The target was a bacterial MaoC family dehydratase N-terminal domain-containing protein.

Target sequence: MPIDPSAVGAEAGPVERSWTSKDALLYAVGVGAGSAELPFTTENSAGVDQQVLPTFAVIVGAGAPALGRVGDIDFTQLVHGEQAIELAGPIPVEGKVSSTSRITGIYDKGKGAVIATESTSVDAATGEPRFTTRSSVYIRGAGGFGGERGPSGTRNPAPDRDPDHRVSYLTSPDQALTYRLSGDRNPLHSDPEFAKLAGFDRPILHGLCTYGFTGRALLHSLCGGRPERFRSMEGRFSAPVFPGDELTVNMWDDGDGEALFTTTTHTGATVIDAGRLTYAG

Starting minibinder: RRDKRYEIVRRMIEHFAKYLGPEEFSDLMERLFNATSDSEIYRIMQELMERMAEKGVNFEFFRLFGADDFQ

This is the structural model for those sequences.
């Protein structure tokens, strides 16, 4: 039952994963892209070449970390903590990658445990770097195994001034039903009776869907809609989102290739905090 | 059974029944029904995730609200 910190460094893979133009388009619609964003939502619009949203890396770069090496994990107490992506360049409209995953940290936070993982993806044919994803999960009640506490404190605090950009998107009441088609079929996001069993009045939106909406605002406001400028994005999930909620992305950008951000709902709740984007000029 | 963990895992196996075969479904359900410890329940959930991944169907970790105990 105890978590085993010696699992740090455990690797998995490589595993191969491919995607098509259609997979990229479906993802974009799943994170709310529409008719104002034809490079990301169509393959054949006049004068518009298809491009891929940078946050698609969370789908095609997810990897398969060897979490069984950690010990007994109560998946019913597991909460997504942090998410990051790093891009070596634009994601091709179709492609194939080879991904290797690693457990990078196991931390004893007292009441719970944090498990951090990383997946590195290269082009399957050429070995060219494509993207890296990092994530962490918090497991309620899994602390007290005597391991190191690990990083603490607030990273990327929201500045104490008005945002430089504020962009709002209304999520569809059916948003999770579209987003799930890109991979995550957890009934928490679709089945009302399962959501009630898990402690919610109704199905919640995928955290990575909120991340994708957030990525769209960052791309358009700070990167001029050009994926080649989008270098890295990180943040921490801090509250649930329900399909139908309005999301507002608050951005602070001093113009030096780095910006901070948060995502909030119409109720004022922060749903992504500790946000940081890096981008090219 | 009143254990919430047992109920959640049972419902997960049932939700993915169409992707399991009758043999795999019966194996997981029988082991869950006979489980005597939380460790057995956790291993069954992990096996469900692995079998689904082998079939090209995945689900990510449960993402429940309430991760505020990072001290």
């Amino acid at each position: 039952m105890p978590i085993d910190p010696s699992a740090v460094g455990a690797e998995a893979g490589p595993v191969e994963r491919s995607w098509t133009s259609k997979d990229a388009l479906l993802y974009a619609v799943g994170v709310g892209a529409g008719s104002a964003e034809l490079p990301f939502t169509t393959e054949n619009s006049a004068g518009v070449d298809q491009q891929v949203l940078p946050t698609f890396a969370v789908i095609v770069g997810a990897g398969a970390p060897a979490l069984g090496r950690v010990g007994d994990i109560d998946f019913t107490q597991l909460v997504h903590g942090e998410q990051a992506i790093e891009l070596a360049g634009p994601i091709p409209v179709e492609g194939k990658v080879s991904s290797t995953s690693r457990i990078t940290g196991i931390y004893d936070k007292g009441k719970g445990a944090v498990i951090a993982t990383e997946s590195t993806s290269v082009d399957a044919a050429t070995g060219e770097p494509r993207f890296t994803t990092r994530s962490s999960v918090y497991i309620r009640g899994a602390g007290g195994f005597g391991g190191e506490r690990g990083p603490s404190g607030t990273r990327n605090p929201a500045p104490d001034r008005d945002p430089d950009h504020r962009v709002s998107y209304l999520t569809s009441p059916d948003q999770a039903l579209t987003y799930r088609l890109s991979g995550d079929r957890n009934p928490l996001h679709s089945d009302p009776e399962f959501a009630k069993l898990a402690g919610f009045d109704r199905p919640i939106l995928h955290g990575l869907c909120t991340y994708g909406f957030t990525g769209r605002a960052l791309l358009h406001s700070l990167c001029g809609g050009r994926p080649e400028r989008f270098r890295s994005m990180e943040g921490r999930f801090s509250a649930p989102v329900f399909p139908g909620d309005e999301l507002t992305v608050n951005m602070w950008d001093d113009g030096d290739g780095e910006a901070l951000f948060t995502t909030t709902t119409h109720t004022g709740a922060t749903v992504i905090d500790a946000g940081r984007l890096t981008y090219a000029g | 059974r009143r254990d919430k963990r047992y109920e959640i895992v049972r419902r997960m196996i049932e939700h993915f029944a169409k992707y399991l075969g009758p043999e795999e479904f019966s194996d997981l359900m029988e082991r869950l029904f006979n489980a005597t410890s939380d460790s057995e329940i956790y291993r069954i959930m992990q096996e469900l995730m692995e079998r689904m991944a082998e079939k090209g169907v995945n689900f990510e970790f449960f993402r429940l609200f309430g991760a505020d105990d990072f001290q």

All structures and binding effects here were calculated, and only experiments could confirm them.

## Step 1: Two helices

We began with R5K/I8L/Q46F/A53F. In the binder's first helix, Arg5 formed a salt bridge with target Asp74, and Ile8 lay against target Thr76, Phe194 and Leu197. In its third helix, Gln46 grazed target Gly68 and Phe75, while Ala53 had no steady partner.

The combination was predicted to improve binding and became the parent sequence, the basis for further replacements. Lys5 kept the salt bridge, and Leu8 traded Thr76 for Phe75. Phe46 covered target Gly68 and Ile73, and Phe53 reached target Val15 and the Gly63–Pro65 loop. Burying more nonpolar surface probably helped, although no single replacement could be credited.

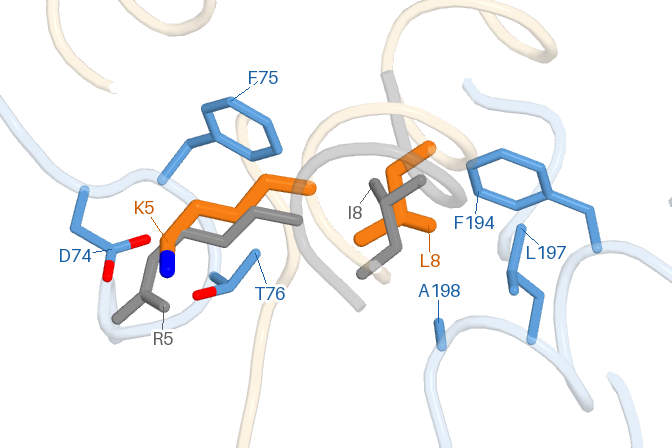
I8L and R5K near target Asp74, Phe75, Phe194 and Leu197, with old side chains gray, new ones orange and target residues blue. Only one of the repeated predictions is pictured each time, with dashes for its possible hydrogen bonds; the text counts only contacts that most of the models share.

## Step 2: The tail

F65I/Q71H altered the binder's C-terminal tail, where Phe65 rested on target Ala239 and Pro240, and Gln71 brushed target Arg236. Predicted affinity was essentially unchanged, so the parent sequence stayed. Ile65 held the same patch and added target Ser238, while His71 found no lasting partner. The patch apparently did not need an aromatic ring.

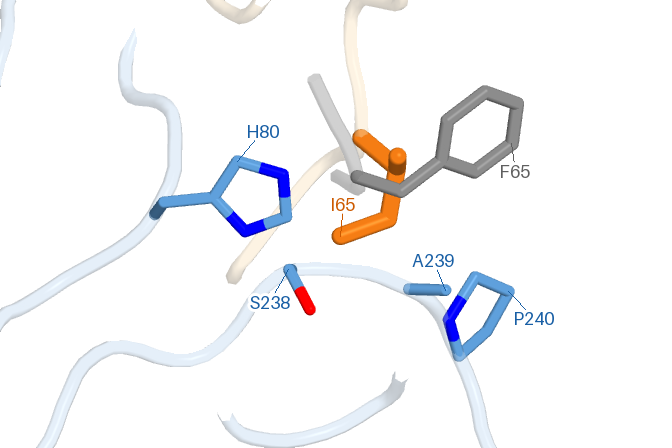
F65I beside target Ser238, Ala239 and Pro240.

## Step 3: Polar rings and a methionine

Next came Y42H/F61Y/L64Y/F65M. Binder Tyr42 lay along target Asp72–Phe75, hydrogen-bonding to Asp74. Phe61 touched target Leu67, Phe75 and Leu78, Leu64 met target Phe200, and Phe65 sat on Ala239 and Pro240.

The variant scored level with the parent sequence and was set aside. His42 hydrogen-bonded to Asp72 instead, and Tyr61 lay against target Phe75 and Phe194. Tyr64 took over the Ala239–Pro240 patch and bonded to the backbone of target Gly207, while Met65 moved to target Val79 and Arg140. The tail seemed to have several comparable arrangements.

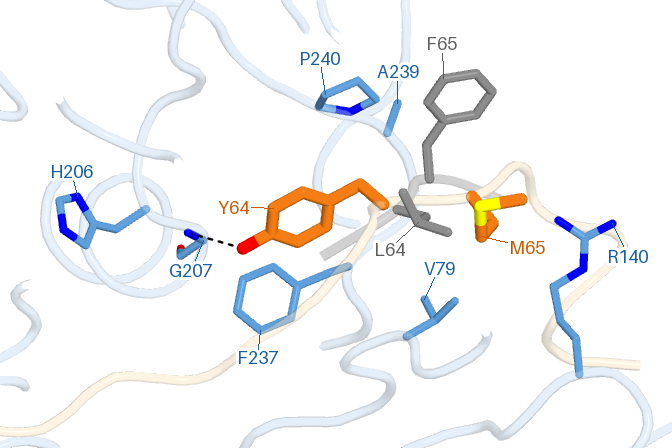
L64Y and F65M with target Val79, Arg140, Gly207, Ala239 and Pro240.

## Step 4: Positions 60 and 61

In E60S/F61R, the outgoing Glu60 sat near the like charge of target Asp184 and bonded through its backbone to target Asn186. Phe61 occupied the Leu67, Phe75 and Leu78 patch.

The calculation disfavored this pair, and it was dropped. Ser60 gained hydrogen bonds to target Asp184 and His189, but Arg61 retained only Leu78. Putting a charge among hydrophobic side chains probably cost more than the new bonds returned.

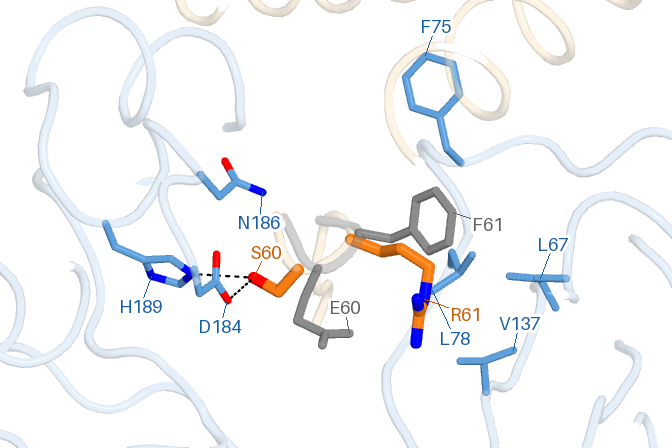
E60S and F61R among target Leu67, Phe75, Leu78, Asp184, Asn186 and His189.

## Step 5: The first helix

K5L/M12H replaced binder Lys5, the partner of target Asp74, and Met12, which lay across target Pro187 and Phe194. Predicted affinity fell sharply, and neither replacement was kept. Leu5 touched target Phe75 but could form no salt bridge, and His12 held Phe194 without Pro187. Either the missing charge pair or a polar ring on a nonpolar surface could have been responsible.

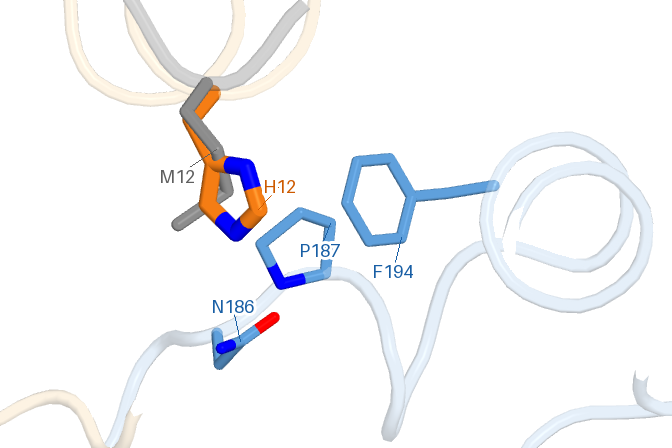
M12H beside target Asn186, Pro187 and Phe194.

## Step 6: Third helix and loop

Y42W/E50M/V57T/F62L followed. Binder Tyr42 bonded to target Asp74, Glu50 touched target Pro65, Val57 met target Arg185, and Phe62 lay against target Phe75 and Phe194.

The set scored below the parent sequence and was discarded. Trp42 lost the hydrogen bond, Met50 stayed on Pro65, and Thr57 bonded to the backbone of target Gly183. Leu62 only skimmed target Leu78, His80 and Leu188. Looser packing there was one plausible cause.

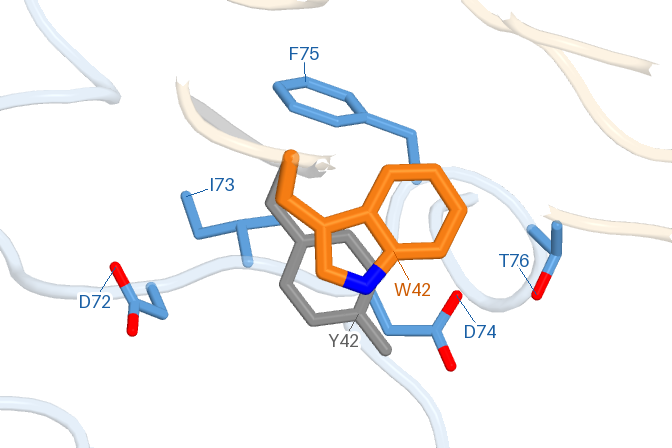
Y42W along target Asp72 to Thr76.

## Step 7: Around target Pro65

M49Y/F53V changed binder Met49, which touched target Pro65, and Phe53, which covered target Val15 and Gly63–Pro65. The calculation showed no real preference, leaving the parent sequence in place. Tyr49 kept Pro65, whereas Val53 lost steady contact. Perhaps the ring at 53 was dispensable, or gains elsewhere compensated, including a salt bridge from binder Arg11 to target Asp191.

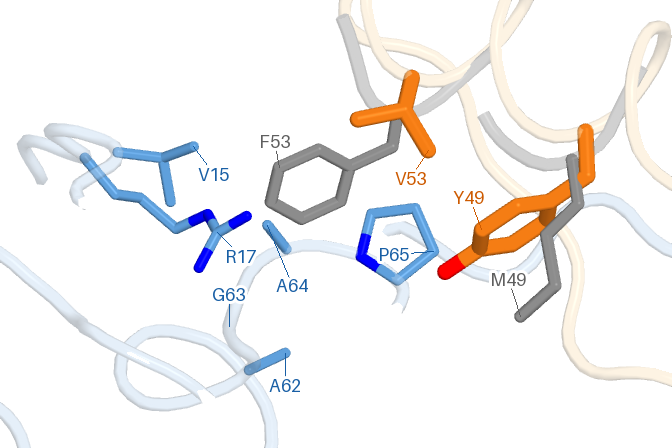
F53V and M49Y near target Val15 and Ala62 to Pro65.

## Step 8: Positions 58 and 59

Then came N58H/F59K. Binder Asn58 made backbone-to-backbone hydrogen bonds with target Gly183 and Arg185 and also bonded to the backbone of Asp184. Phe59 leaned on target Asn186.

This pair was predicted to impair binding severely and was abandoned. The binder could no longer be placed reliably, so new contacts could not be read. Asparagine often supports tight backbone turns, and losing it or the neighboring ring may have disrupted an anchoring segment.

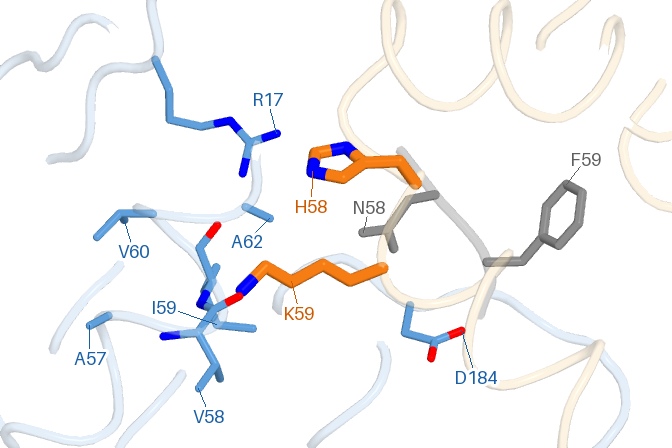
N58H and F59K laid onto the earlier pose, with target Arg17, Ala57 to Val60, Ala62 and Asp184.

## Step 9: Two phenylalanines

F53L/F62M exchanged the binder rings that faced target Val15 and Gly63–Pro65, and target Phe75 and Phe194, respectively. Predicted affinity was lower, so the parent sequence stood. Leu53 made only glancing contacts, and Met62 shifted to target Leu78, Val79 and His80. Since losing Phe53 had been tolerated in step 7, suspicion fell more on position 62.

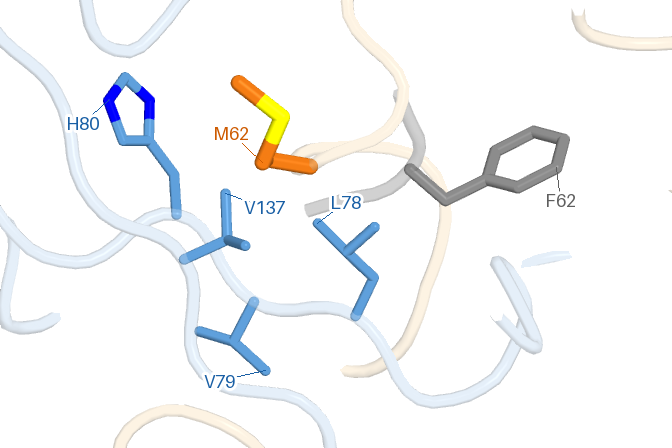
F62M near target Leu78, Val79, His80 and Val137, with the old binder laid onto the new pose.

## Step 10: A charge reversal

E60K/F65L involved binder Glu60, beside target Asp184, and Phe65, on target Ala239 and Pro240. Predicted binding hardly moved, and the pair was not adopted. Lys60 lay against Asp184 and kept the backbone bond to target Asn186, while Leu65 had no steady contact. Position 60 seemed to work mainly through its backbone, though opposing effects could have canceled.

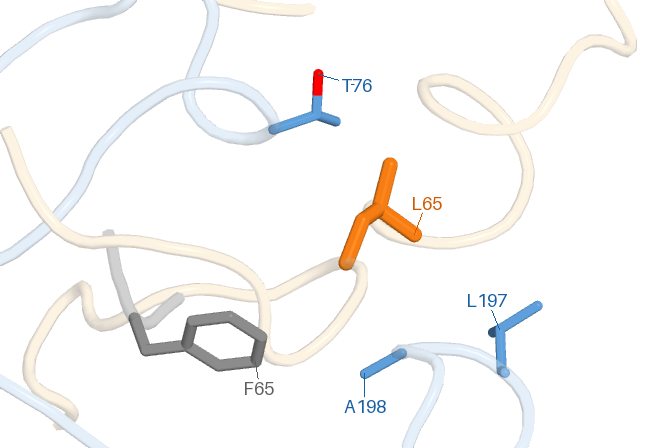
F65L with target Thr76, Leu197 and Ala198, the old binder laid onto the new pose.

## Step 11: Positions 43 and 70

Before R43K/F70Y, binder Arg43 formed a salt bridge with target Asp72, and Phe70 rested on target Tyr138. The variant scored about the same as the parent sequence, which was retained. Lys43 scarcely reached Asp72, while Tyr70 added target Gly81 and Val114. Either the salt bridge mattered little or the broader ring contact offset its loss.

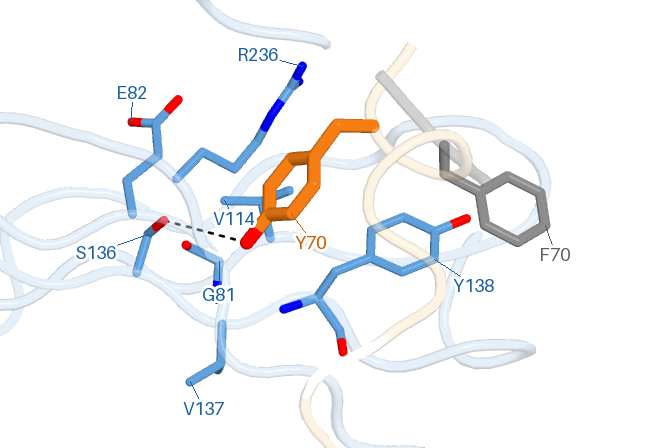
F70Y near target Gly81, Val114 and Tyr138.

## Step 12: Positions 49 and 63

M49F/R63S changed binder Met49, on target Pro65, and Arg63, in faint contact with target Leu78 and His80. The calculation was indifferent, and neither was carried forward. Phe49 stayed on Pro65, and Ser63 grazed target Leu78 and Phe200. Binder Leu64 gained a backbone hydrogen bond with Leu78, without evident benefit.

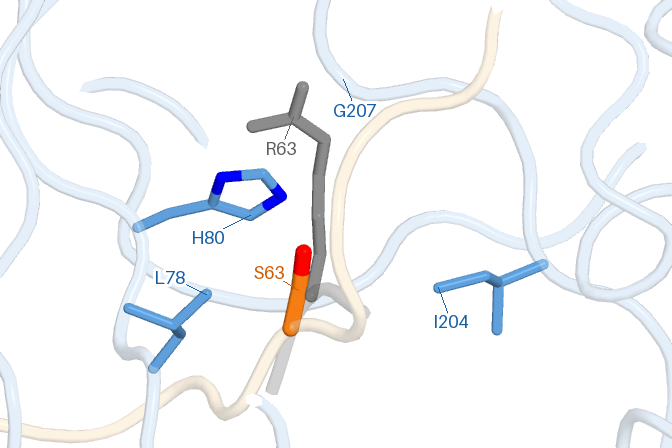
R63S near target Leu78, His80, Ile204 and Gly207.

## Step 13: Amides in the third helix

With Y42N/M49Q, we returned to binder Tyr42, stretched along target Asp72–Phe75, and Met49, on target Pro65.

The calculation favored this pair, which became the new parent sequence. Asn42 touched target Ile73 and hydrogen-bonded to its backbone, and Gln49 kept Pro65. Binder Lys5 gained target Phe75 and Thr76, although Asp38 now sat near the like charge of target Asp74. A compact amide may have suited the target's loop backbone better than the rings tried at 42, but the replacements were not tested separately.

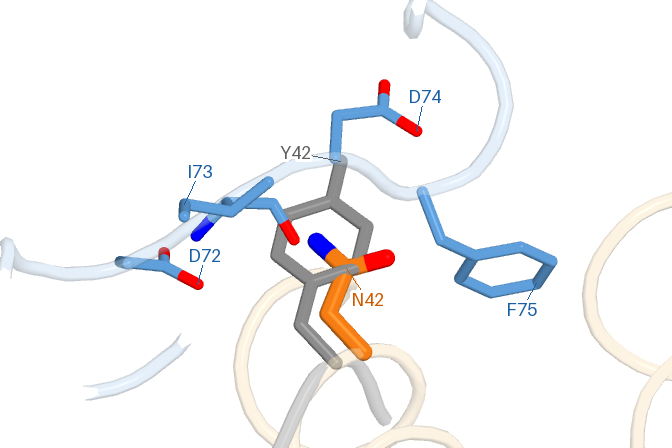
Y42N along target Asp72 to Phe75.

## Step 14: Two glutamates

E7K/E60D replaced binder Glu7, against target Leu197, and Glu60, whose backbone now bonded to target Asp184 and Asn186. Predicted affinity held steady, and the parent sequence remained. Lys7 still touched Leu197, presumably through its aliphatic stem, and Asp60 preserved the backbone bonds. Neither interaction appeared to require glutamate.

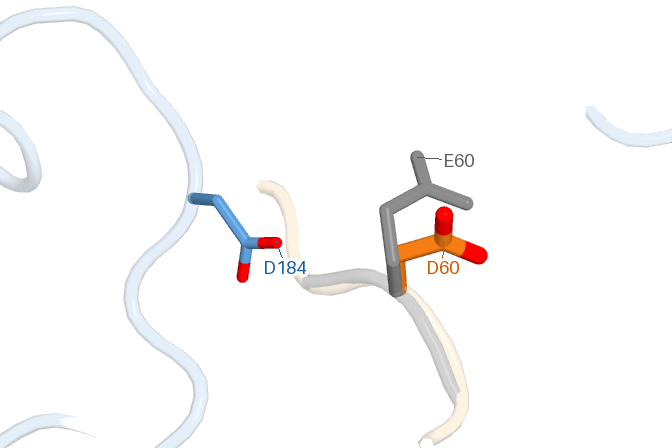
E60D beside target Asp184.

## Step 15: Nonpolar contacts

L8A/R11Y/F62I/F70V spanned helix and tail. Binder Leu8 and Arg11 both lay on target Phe194 and Leu197. Phe62 now met target Leu188, Phe200 and Ile204, and Phe70 covered target His80, Gly81, Val114, Val137 and Tyr138.

These replacements were predicted to impair binding and were rejected. The binder shifted: Tyr11 kept its partners, but Ala8 and Ile62 made only slight contact, and Val70 moved to target Val79 and Ser238. Shrinking several hydrophobic side chains probably left their sites underfilled.

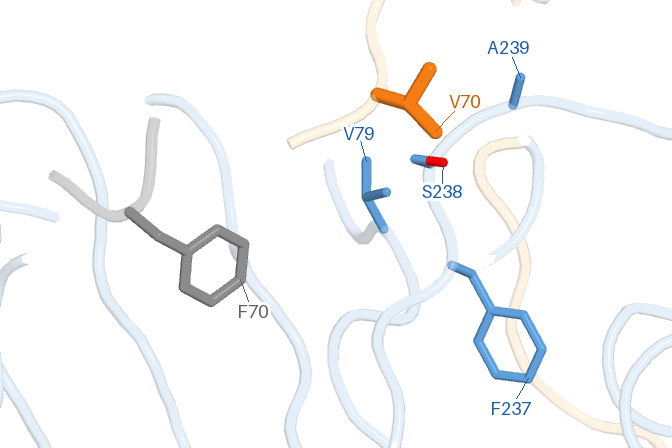
F70V near target Val79 and Phe237 to Ala239, with the old binder laid onto the new pose.

## Step 16: Positions 60 and 63

In E60K/R63T, binder Glu60 had been bonded to target Asp184 and Asn186, and Arg63 had lain along target Leu78–His80. The result scored on a par with the parent sequence and was not kept. Lys60 retained the backbone bond to Asn186, while Thr63 made only fleeting contacts. Again, a positive charge near Asp184 brought no evident predicted gain.

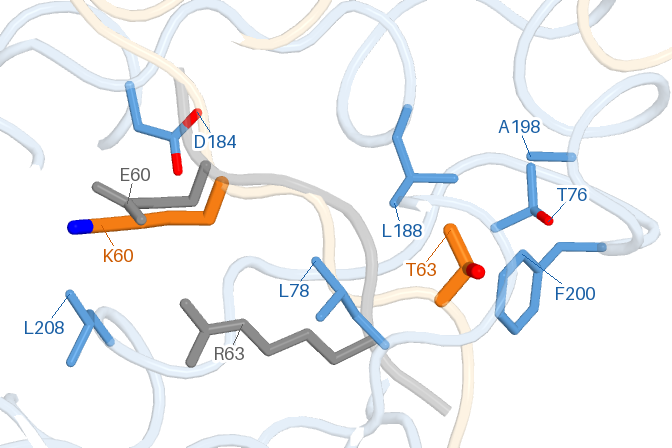
R63T and E60K with target Thr76, Leu78, Asp184, Leu188 and Phe200.

## Step 17: Positions 12 and 38

M12F/D38H changed binder Met12, on target Pro187 and Phe194, and Asp38, near target Asp74. The pair was disfavored by the calculation and dropped. His38 removed the like-charge pairing but found no partner. Phe12 touched target Asn186 and Phe194 but lost Pro187, as histidine had, suggesting that flexible methionine fitted better than a ring.

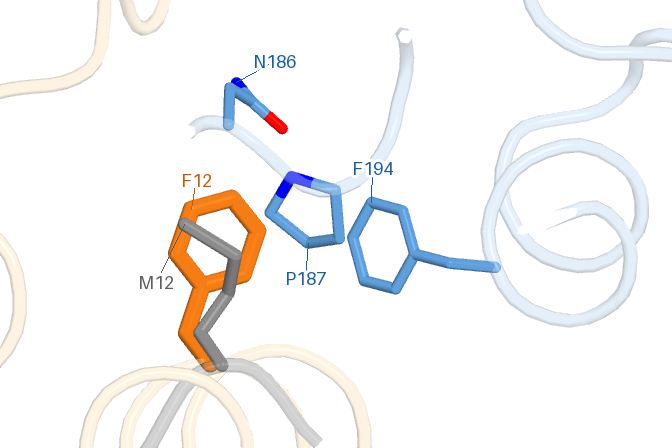
M12F beside target Asn186, Pro187 and Phe194.

## What the predictions favored

The best design came from step 13 and carried R5K/I8L/Y42N/Q46F/M49Q/A53F. It scored far above the starting binder, with a confidently modeled interface.

Final sequence: RRDKKYELVRRMIEHFAKYLGPEEFSDLMERLFNATSDSEINRIMFELQERMFEKGVNFEFFRLFGADDFQ

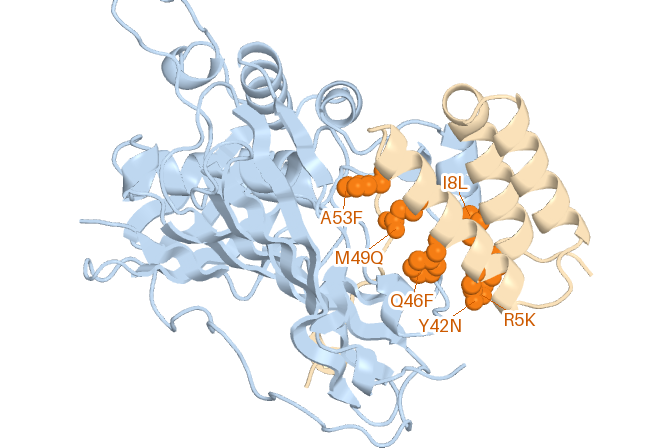
The final complex, target pale blue and binder pale orange, with side chains that differ from the start as orange spheres.

Because replacements came in groups, these preferences remained inferences. The predictions favored hydrophobic coverage of target Pro187, Phe194 and Leu197 by binder Leu8 and Met12, with a positive residue at 5 facing target Asp74. In the third helix, they favored Asn42 and Phe46 at target Ile73, with Gln49 and, less clearly, Phe53 at target Pro65.

In the loop and tail, they favored keeping Asn58 and Phe59 against target Arg185 and Asn186, and aromatic rings at 61, 62 and 70 on the target surfaces around Leu78, Phe200 and Tyr138. Binder positions 60, 63 and 65 were more permissive. The changes to avoid, on these predictions, were disturbing 58 and 59, losing the charge at 5, placing a ring at 12 or a charge at 61, and giving up the ring at 62.